# Mutating a helical minibinder against a Flavobacteriia lipocalin

The starting design is a 76-residue minibinder that sets two helices against a lipocalin family protein from Flavobacteriia.

Target: MKSAKLKSLKRLTRILGLSVFLFLVACEEDPINVDDRTQWLGAWVCNETSGDFAPQSYTITVYEGVQLDEITITGLHNEGTSWTIDANVYNRQLQIPSQTVDGLTISGSGSINSTGEQVNMTFTFNDGTGADNVVAYWTR

Starting binder: SREEELEETEEQIEAVMKAMRAVRLEIKRLIKEAEASGDEEEKEELEEQIDALKEELAPLDARYQALLAREARLQQ

Here is the predicted structure of the unmutated complex.
Amino acid sequence: MKSAKLKSLKRLTRILGLSVFLFLVACEEDPINVDDRTQWLGAWVCNETSGDFAPQSYTITVYEGVQLDEITITGLHNEGTSWTIDANVYNRQLQIPSQTVDGLTISGSGSINSTGEQVNMTFTFNDGTGADNVVAYWTR
Amino acid sequence: SREEELEETEEQIEAVMKAMRAVRLEIKRLIKEAEASGDEEEKEELEEQIDALKEELAPLDARYQALLAREARLQQ
Repeated sequence: MKSAKLKSLKRLTRILGLSVFLFLVACEEDPINVDDRTQWLGAWVCNETSGDFAPQSYTITVYEGVQLDEITITGLHNEGTSWTIDANVYNRQLQIPSQTVDGLTISGSGSINSTGEQVNMTFTFNDGTGADNVVAYWTR
Repeated sequence: SREEELEETEEQIEAVMKAMRAVRLEIKRLIKEAEASGDEEEKEELEEQIDALKEELAPLDARYQALLAREARLQQ
């Protein structure tokens, strides 16, 4: 059957793509080998200064993720303590890769200041009713 | 009992989250209406309604945070 052979080819293509990705990681100084997460961890007050619901302030919590460059952020956009997203950190930079969690889509970027006391970020949030482009800062 | 208090607290958390979501959805509706309006007086009136709804979120958020703290204590 053609579908069985097509599935085999798709698996081979994914394996080859993964191998190319691994070569690139192994050949450079890779952020994955650097753990910059400590300065980001813990509770913060997130203050939205621009966006559909700004001004608003709420607590978010940052935890270590699985990989050395990965954190999780709980409660961003004041979506509740059960809403947790993944982000990557390197040096003092934060990236929220585009992701959909419980039907809510988010992406963004930001930075932490040199003292680790303030984060400045922007993100785009979409719950299906249109994009909300948010400017925020975190303090603690 | 502690289990009964936890279940009640979790139900109250769900209720306040639904209330907050309802207010946020109304805010989004009014923002879209204001963006579509060509009448500056209508825009100002809609923005006042939006601000009033944002003020309603503050006590809901305060209740939500209090319930989360209660839940954390009960889980210890």

All structures and binding effects described here are computed, not measured.

The binder's R24, I27 and K28 (helix 1) and K54 (helix 2) surround target F53, and K28 forms a salt bridge with target D52. Farther along helix 2, D61, Y64 and L68 meet the target loop running from N78 to T81.

Each mutant is built from and compared with the reference, the best design so far. All mutations are in the binder.

## D61Y/Y64G

Q: What follows from changing two helix 2 contacts together?

A: The pair is predicted to be very harmful, leaving no reliable pose. D61 hydrogen-bonds to target N78, and Y64 rests on target G80. Tyrosine may crowd the first site, while glycine empties the second and may loosen the helix.

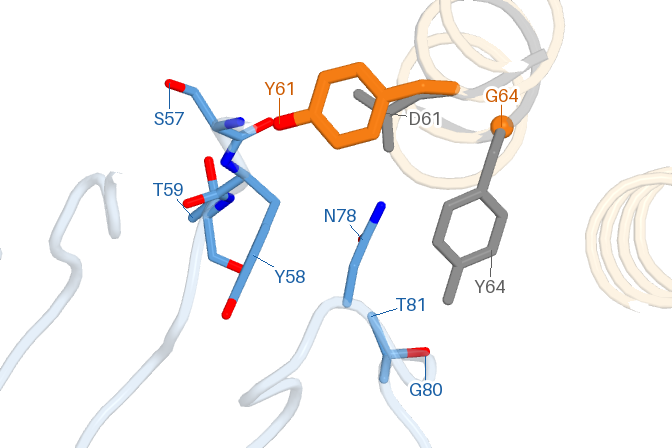
D61Y/Y64G laid onto the reference pose near target N78, G80 and T81, with old side chains gray, new ones orange and target residues blue. Here and below, any dashes link polar atoms that lie close in one sampled model; the text follows the consensus of the predictions, so the two can differ.

## R21K/R24N/I27Q

Q: How does this polar trio on helix 1 fare?

A: It underperforms in silico and docks differently. R24 and I27 give up target F53: N24 instead hydrogen-bonds to target T49 and S50, Q27 grazes S50, and the previously free position 21 meets target P55. These contacts apparently cannot replace the burial of an aromatic ring.

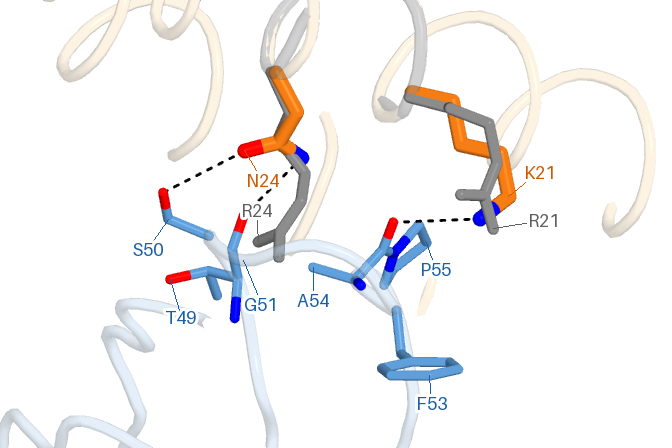
R24N and R21K near target T49, S50 and P55, with the old binder laid onto the new pose.

## M17T/K28L/K32R

Q: What do these three helix 1 mutations do?

A: They are predicted to be very harmful, and docking becomes uncertain. Leucine cannot reproduce K28's salt bridge to target D52 or its hydrogen bond to the target G130 backbone. That is a plausible cause, though M17 and K32 also touch the target.

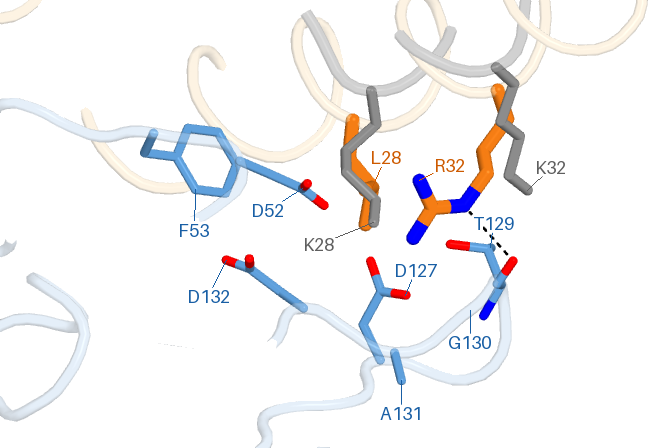
K28L and K32R near target D52, T129 and G130.

## R24M/L68E

Q: What happens when one charge goes and another arrives?

A: The mutant badly underperforms in silico, with no dependable placement. Methionine lacks the groups R24 uses to bond with target H77 and E79. Glutamate also puts a charge where L68 lies against target T81.

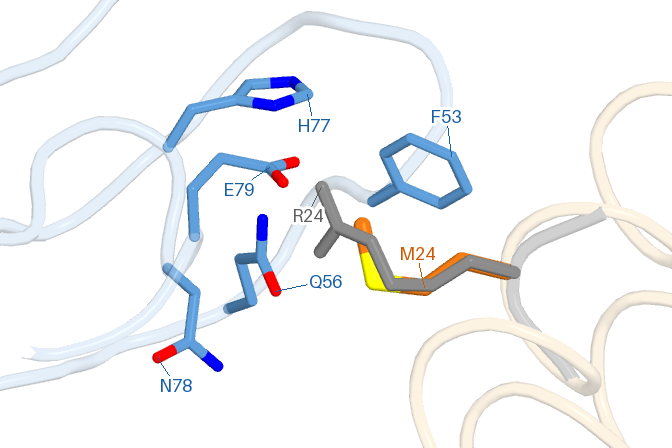
R24M laid onto the reference pose near target F53, H77 and E79.

## A19V/Y64L

Q: What is the effect of these two aliphatic replacements?

A: The pair is predicted to be helpful and becomes the reference. Position 19 stays off the interface. L64 only brushes target N78, giving up tyrosine's contacts with target G80 and T81, but binder M17 now leans on target E79 and binder E71 hydrogen-bonds to T81. The smaller side chain may let the helices settle differently, though neither mutation is tested alone.

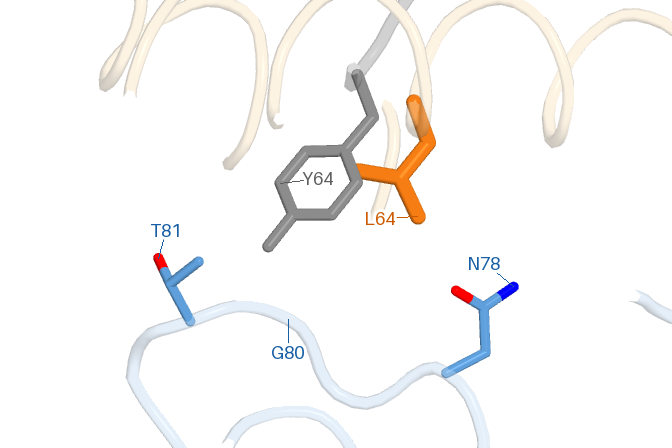
Y64L near target N78, G80 and T81.

## R24M/K32A/E71G

Q: What comes of removing three charged side chains?

A: The result is predicted to be very harmful, with no clear binding mode. The replacements cannot make the hydrogen bonds that R24, K32 and E71 form with target H77, T129 and T81, respectively.

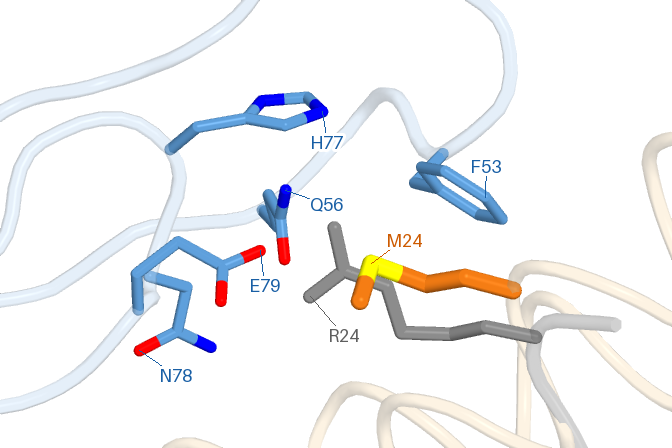
R24M laid onto the reference pose near target F53 and H77.

## D61A/E71Q

Q: How does neutralizing two helix 2 acids turn out?

A: This mutant underperforms by a wide margin in silico and cannot be placed reliably. Glutamine could in principle keep E71's hydrogen bond to target T81, but alanine cannot keep D61's to target N78, making D61A the likelier culprit.

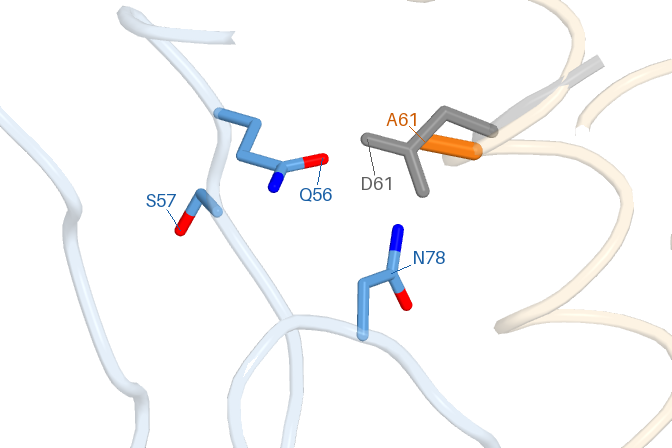
D61A near target S57 and N78.

## M20R/K32A/L64T

Q: What does this combination across both helices do?

A: It is predicted to be harmful, although it still docks. R20 turns a glancing contact into a hydrogen bond with the target N78 backbone, but A32 and T64 touch nothing consistently. Binder M17 also loses target E79 and G80, and binder Q65 loses its bond to N78. One new bond seems too little compensation.

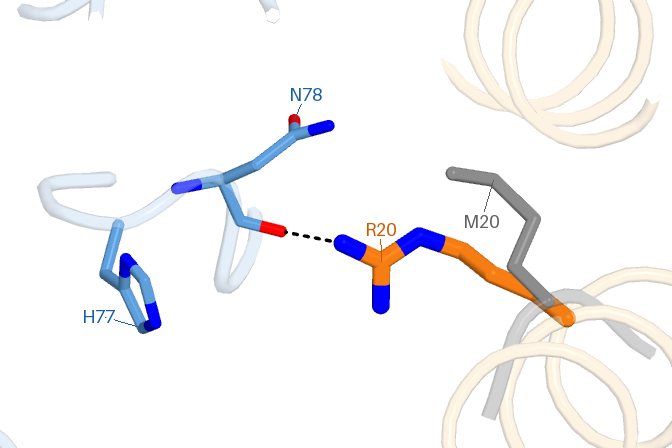
M20R near target H77 and N78.

## R24W/D61G

Q: How does enlarging one contact while shrinking another fare?

A: The pair badly underperforms in silico, yielding no convincing complex. Tryptophan may be too bulky for R24's place beside target F53 and H77, and glycine removes D61's bond to target N78.

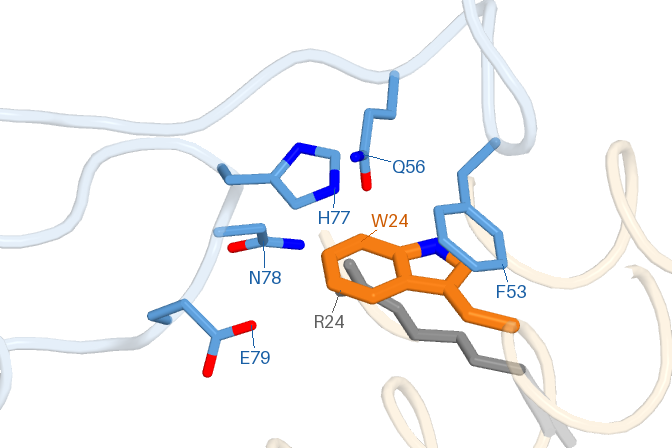
R24W laid onto the reference pose near target F53 and H77.

## M17Q/L25F/K28I

Q: What results from these changes along helix 1?

A: They are predicted to be very harmful, leaving the pose unresolved. Isoleucine removes K28's charge beside target D52. Phenylalanine adds bulk near target T129, and glutamine makes M17's contact with target E79 and G80 more polar. Any could contribute.

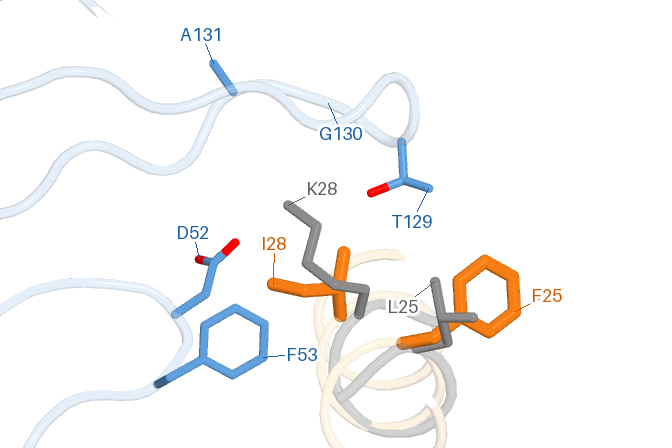
K28I and L25F laid onto the reference pose near target D52, F53 and T129.

## L25V/I31V/L68Q

Q: What if three hydrophobic contacts become smaller or more polar?

A: The mutant strongly underperforms in silico and has no trustworthy pose. Valine shortens I31's reach toward target D52, and glutamine replaces L68's nonpolar contact with target G80 and T81. L25 only skims target T129. These modest changes do not readily explain so large a drop.

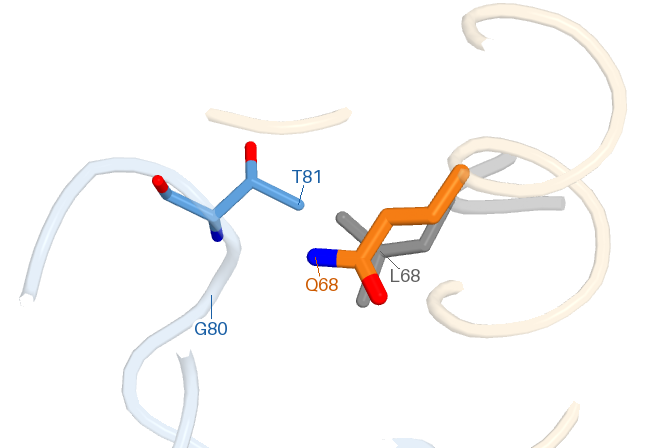
L68Q laid onto the reference pose near target G80 and T81.

## K54R/D61H

Q: How do larger polar residues fare on helix 2?

A: They are predicted to be very harmful, with docking left in doubt. Binder K54 lies against target F53 and bonds to the backbone of target D52 and A54, a niche that may not fit arginine's broader tip. Histidine may likewise miss D61's geometry with target N78.

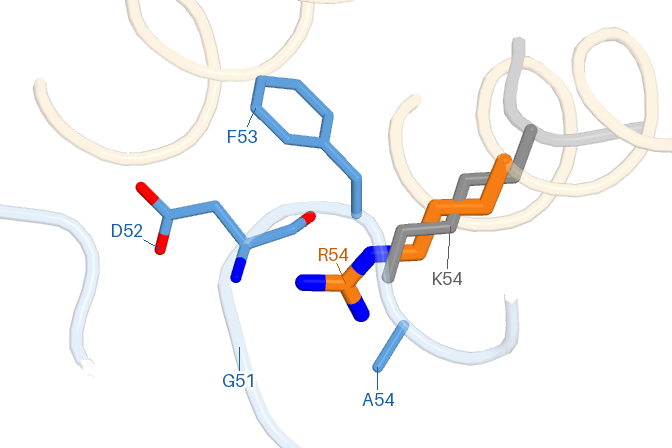
K54R laid onto the reference pose near target D52, F53 and A54.

## R24K/I27M/E71A

Q: What do two conservative swaps and an alanine produce?

A: Together they underperform severely in silico, and no firm pose emerges. Positions 24 and 27 both contact target F53, so its surroundings change on two sides, while alanine removes E71's bond to target T81. Their shares cannot be separated.

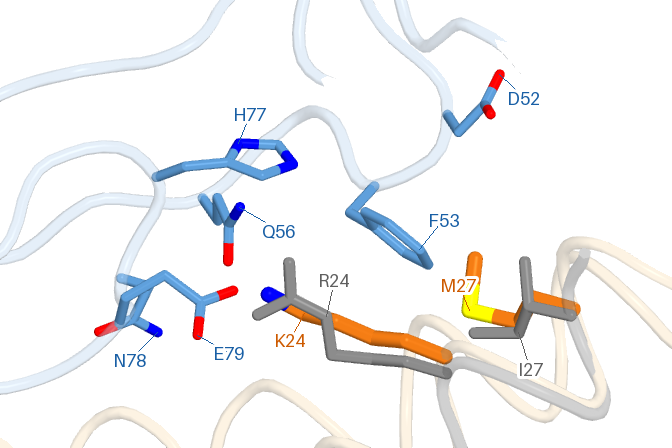
R24K and I27M laid onto the reference pose near target F53 and H77.

## K28M/I31K/L68F

Q: What happens when lysine moves one turn along and position 68 turns aromatic?

A: This is predicted to be very harmful, with no settled placement. K31, replacing an isoleucine that contacts target D52, apparently cannot stand in for K28's salt bridge. Phenylalanine may also crowd target G80 and T81.

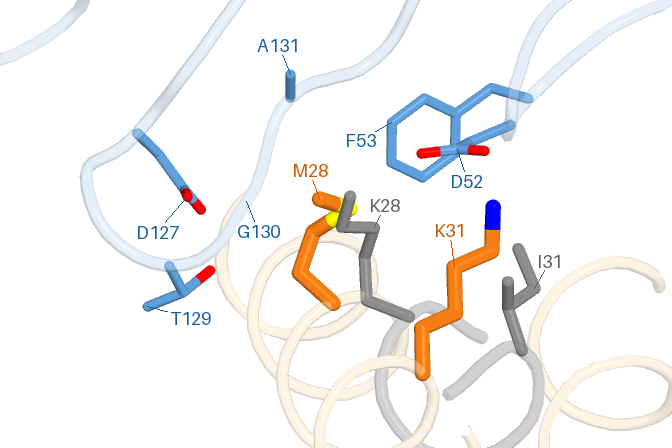
K28M and I31K near target D52, F53 and G130.

## K28I/I31N/Q65S

Q: How does shortening positions 28 and 65 fare alongside a polar position 31?

A: The mutant heavily underperforms in silico and lacks a credible pose. Both K28 and I31, which contact target D52, are replaced. Serine is also probably too short to match Q65's contact with target Y58 and bond to target N78.

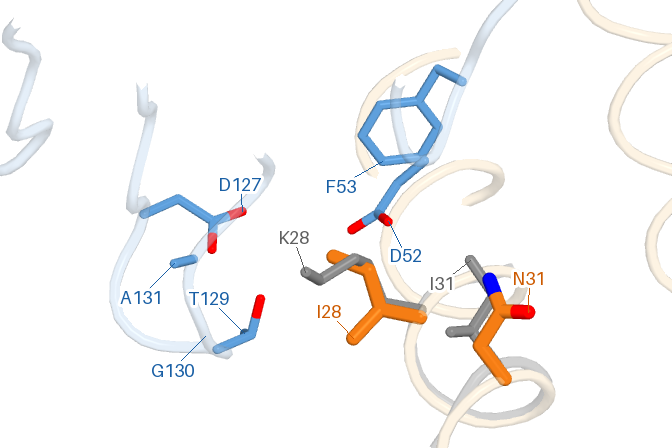
K28I and I31N laid onto the reference pose near target D52 and F53.

## R24K/L25A/D61N

Q: What do a lysine, an alanine and an amide do here?

A: They are predicted to be very helpful, and this mutant becomes the reference. K24 stays against target F53 but drops arginine's bond to target H77, and A25 gives up a faint contact with target T129. N61 keeps the bond to target N78 and adds one to the target S57 backbone.

Asparagine matches aspartate's size but can donate as well as accept hydrogen bonds, which may explain the gain, though D61N is not isolated. R24K's presence here suggests it is not, by itself, the problem in R24K/I27M/E71A.

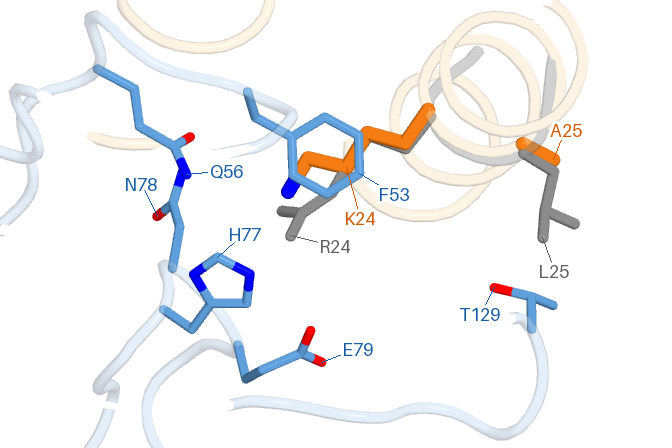
R24K and L25A near target F53, H77 and T129.

## The best design and what the target favors

The best design carries A19V/R24K/L25A/D61N/Y64L. It far outperforms the start in silico, and its interface is modelled with confidence.

Final binder: SREEELEETEEQIEAVMKVMRAVKAEIKRLIKEAEASGDEEEKEELEEQIDALKEELAPLNARLQALLAREARLQQ

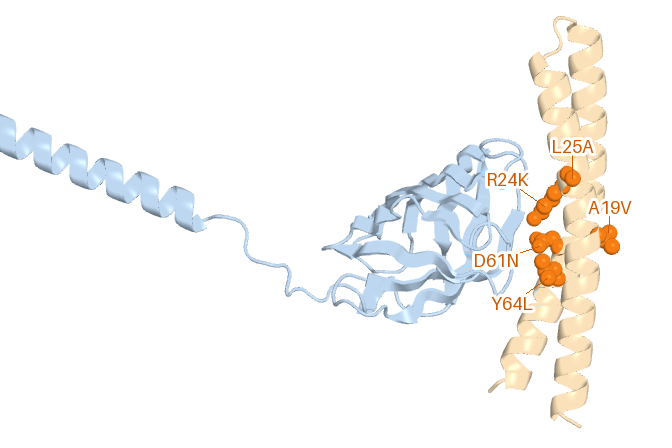
The whole final complex, with the target pale blue, the binder pale orange and side chains that differ from the start as orange spheres.

Because every mutant combines mutations, preferences at single positions remain inferences. The predictions favor enclosing target F53 with I27 and the long side chains of K24, K28 and K54. K28 also pairs with target D52, with I31 alongside, and every mutant making position 28 hydrophobic fares far worse.

Around target N78, the predictions favor hydrogen-bonding amides: N61 also reaches target S57, and Q65 reaches target Y58 and T59. Binder M17 covers target E79 and G80, while E71 and K32 bond to target T81 and T129.

Small nonpolar residues suffice at position 25, and leucine is favored at 64 and 68. The predictions argue against losing the positive charge at 24 or 28, and against putting an aromatic ring, alanine or glycine at 61.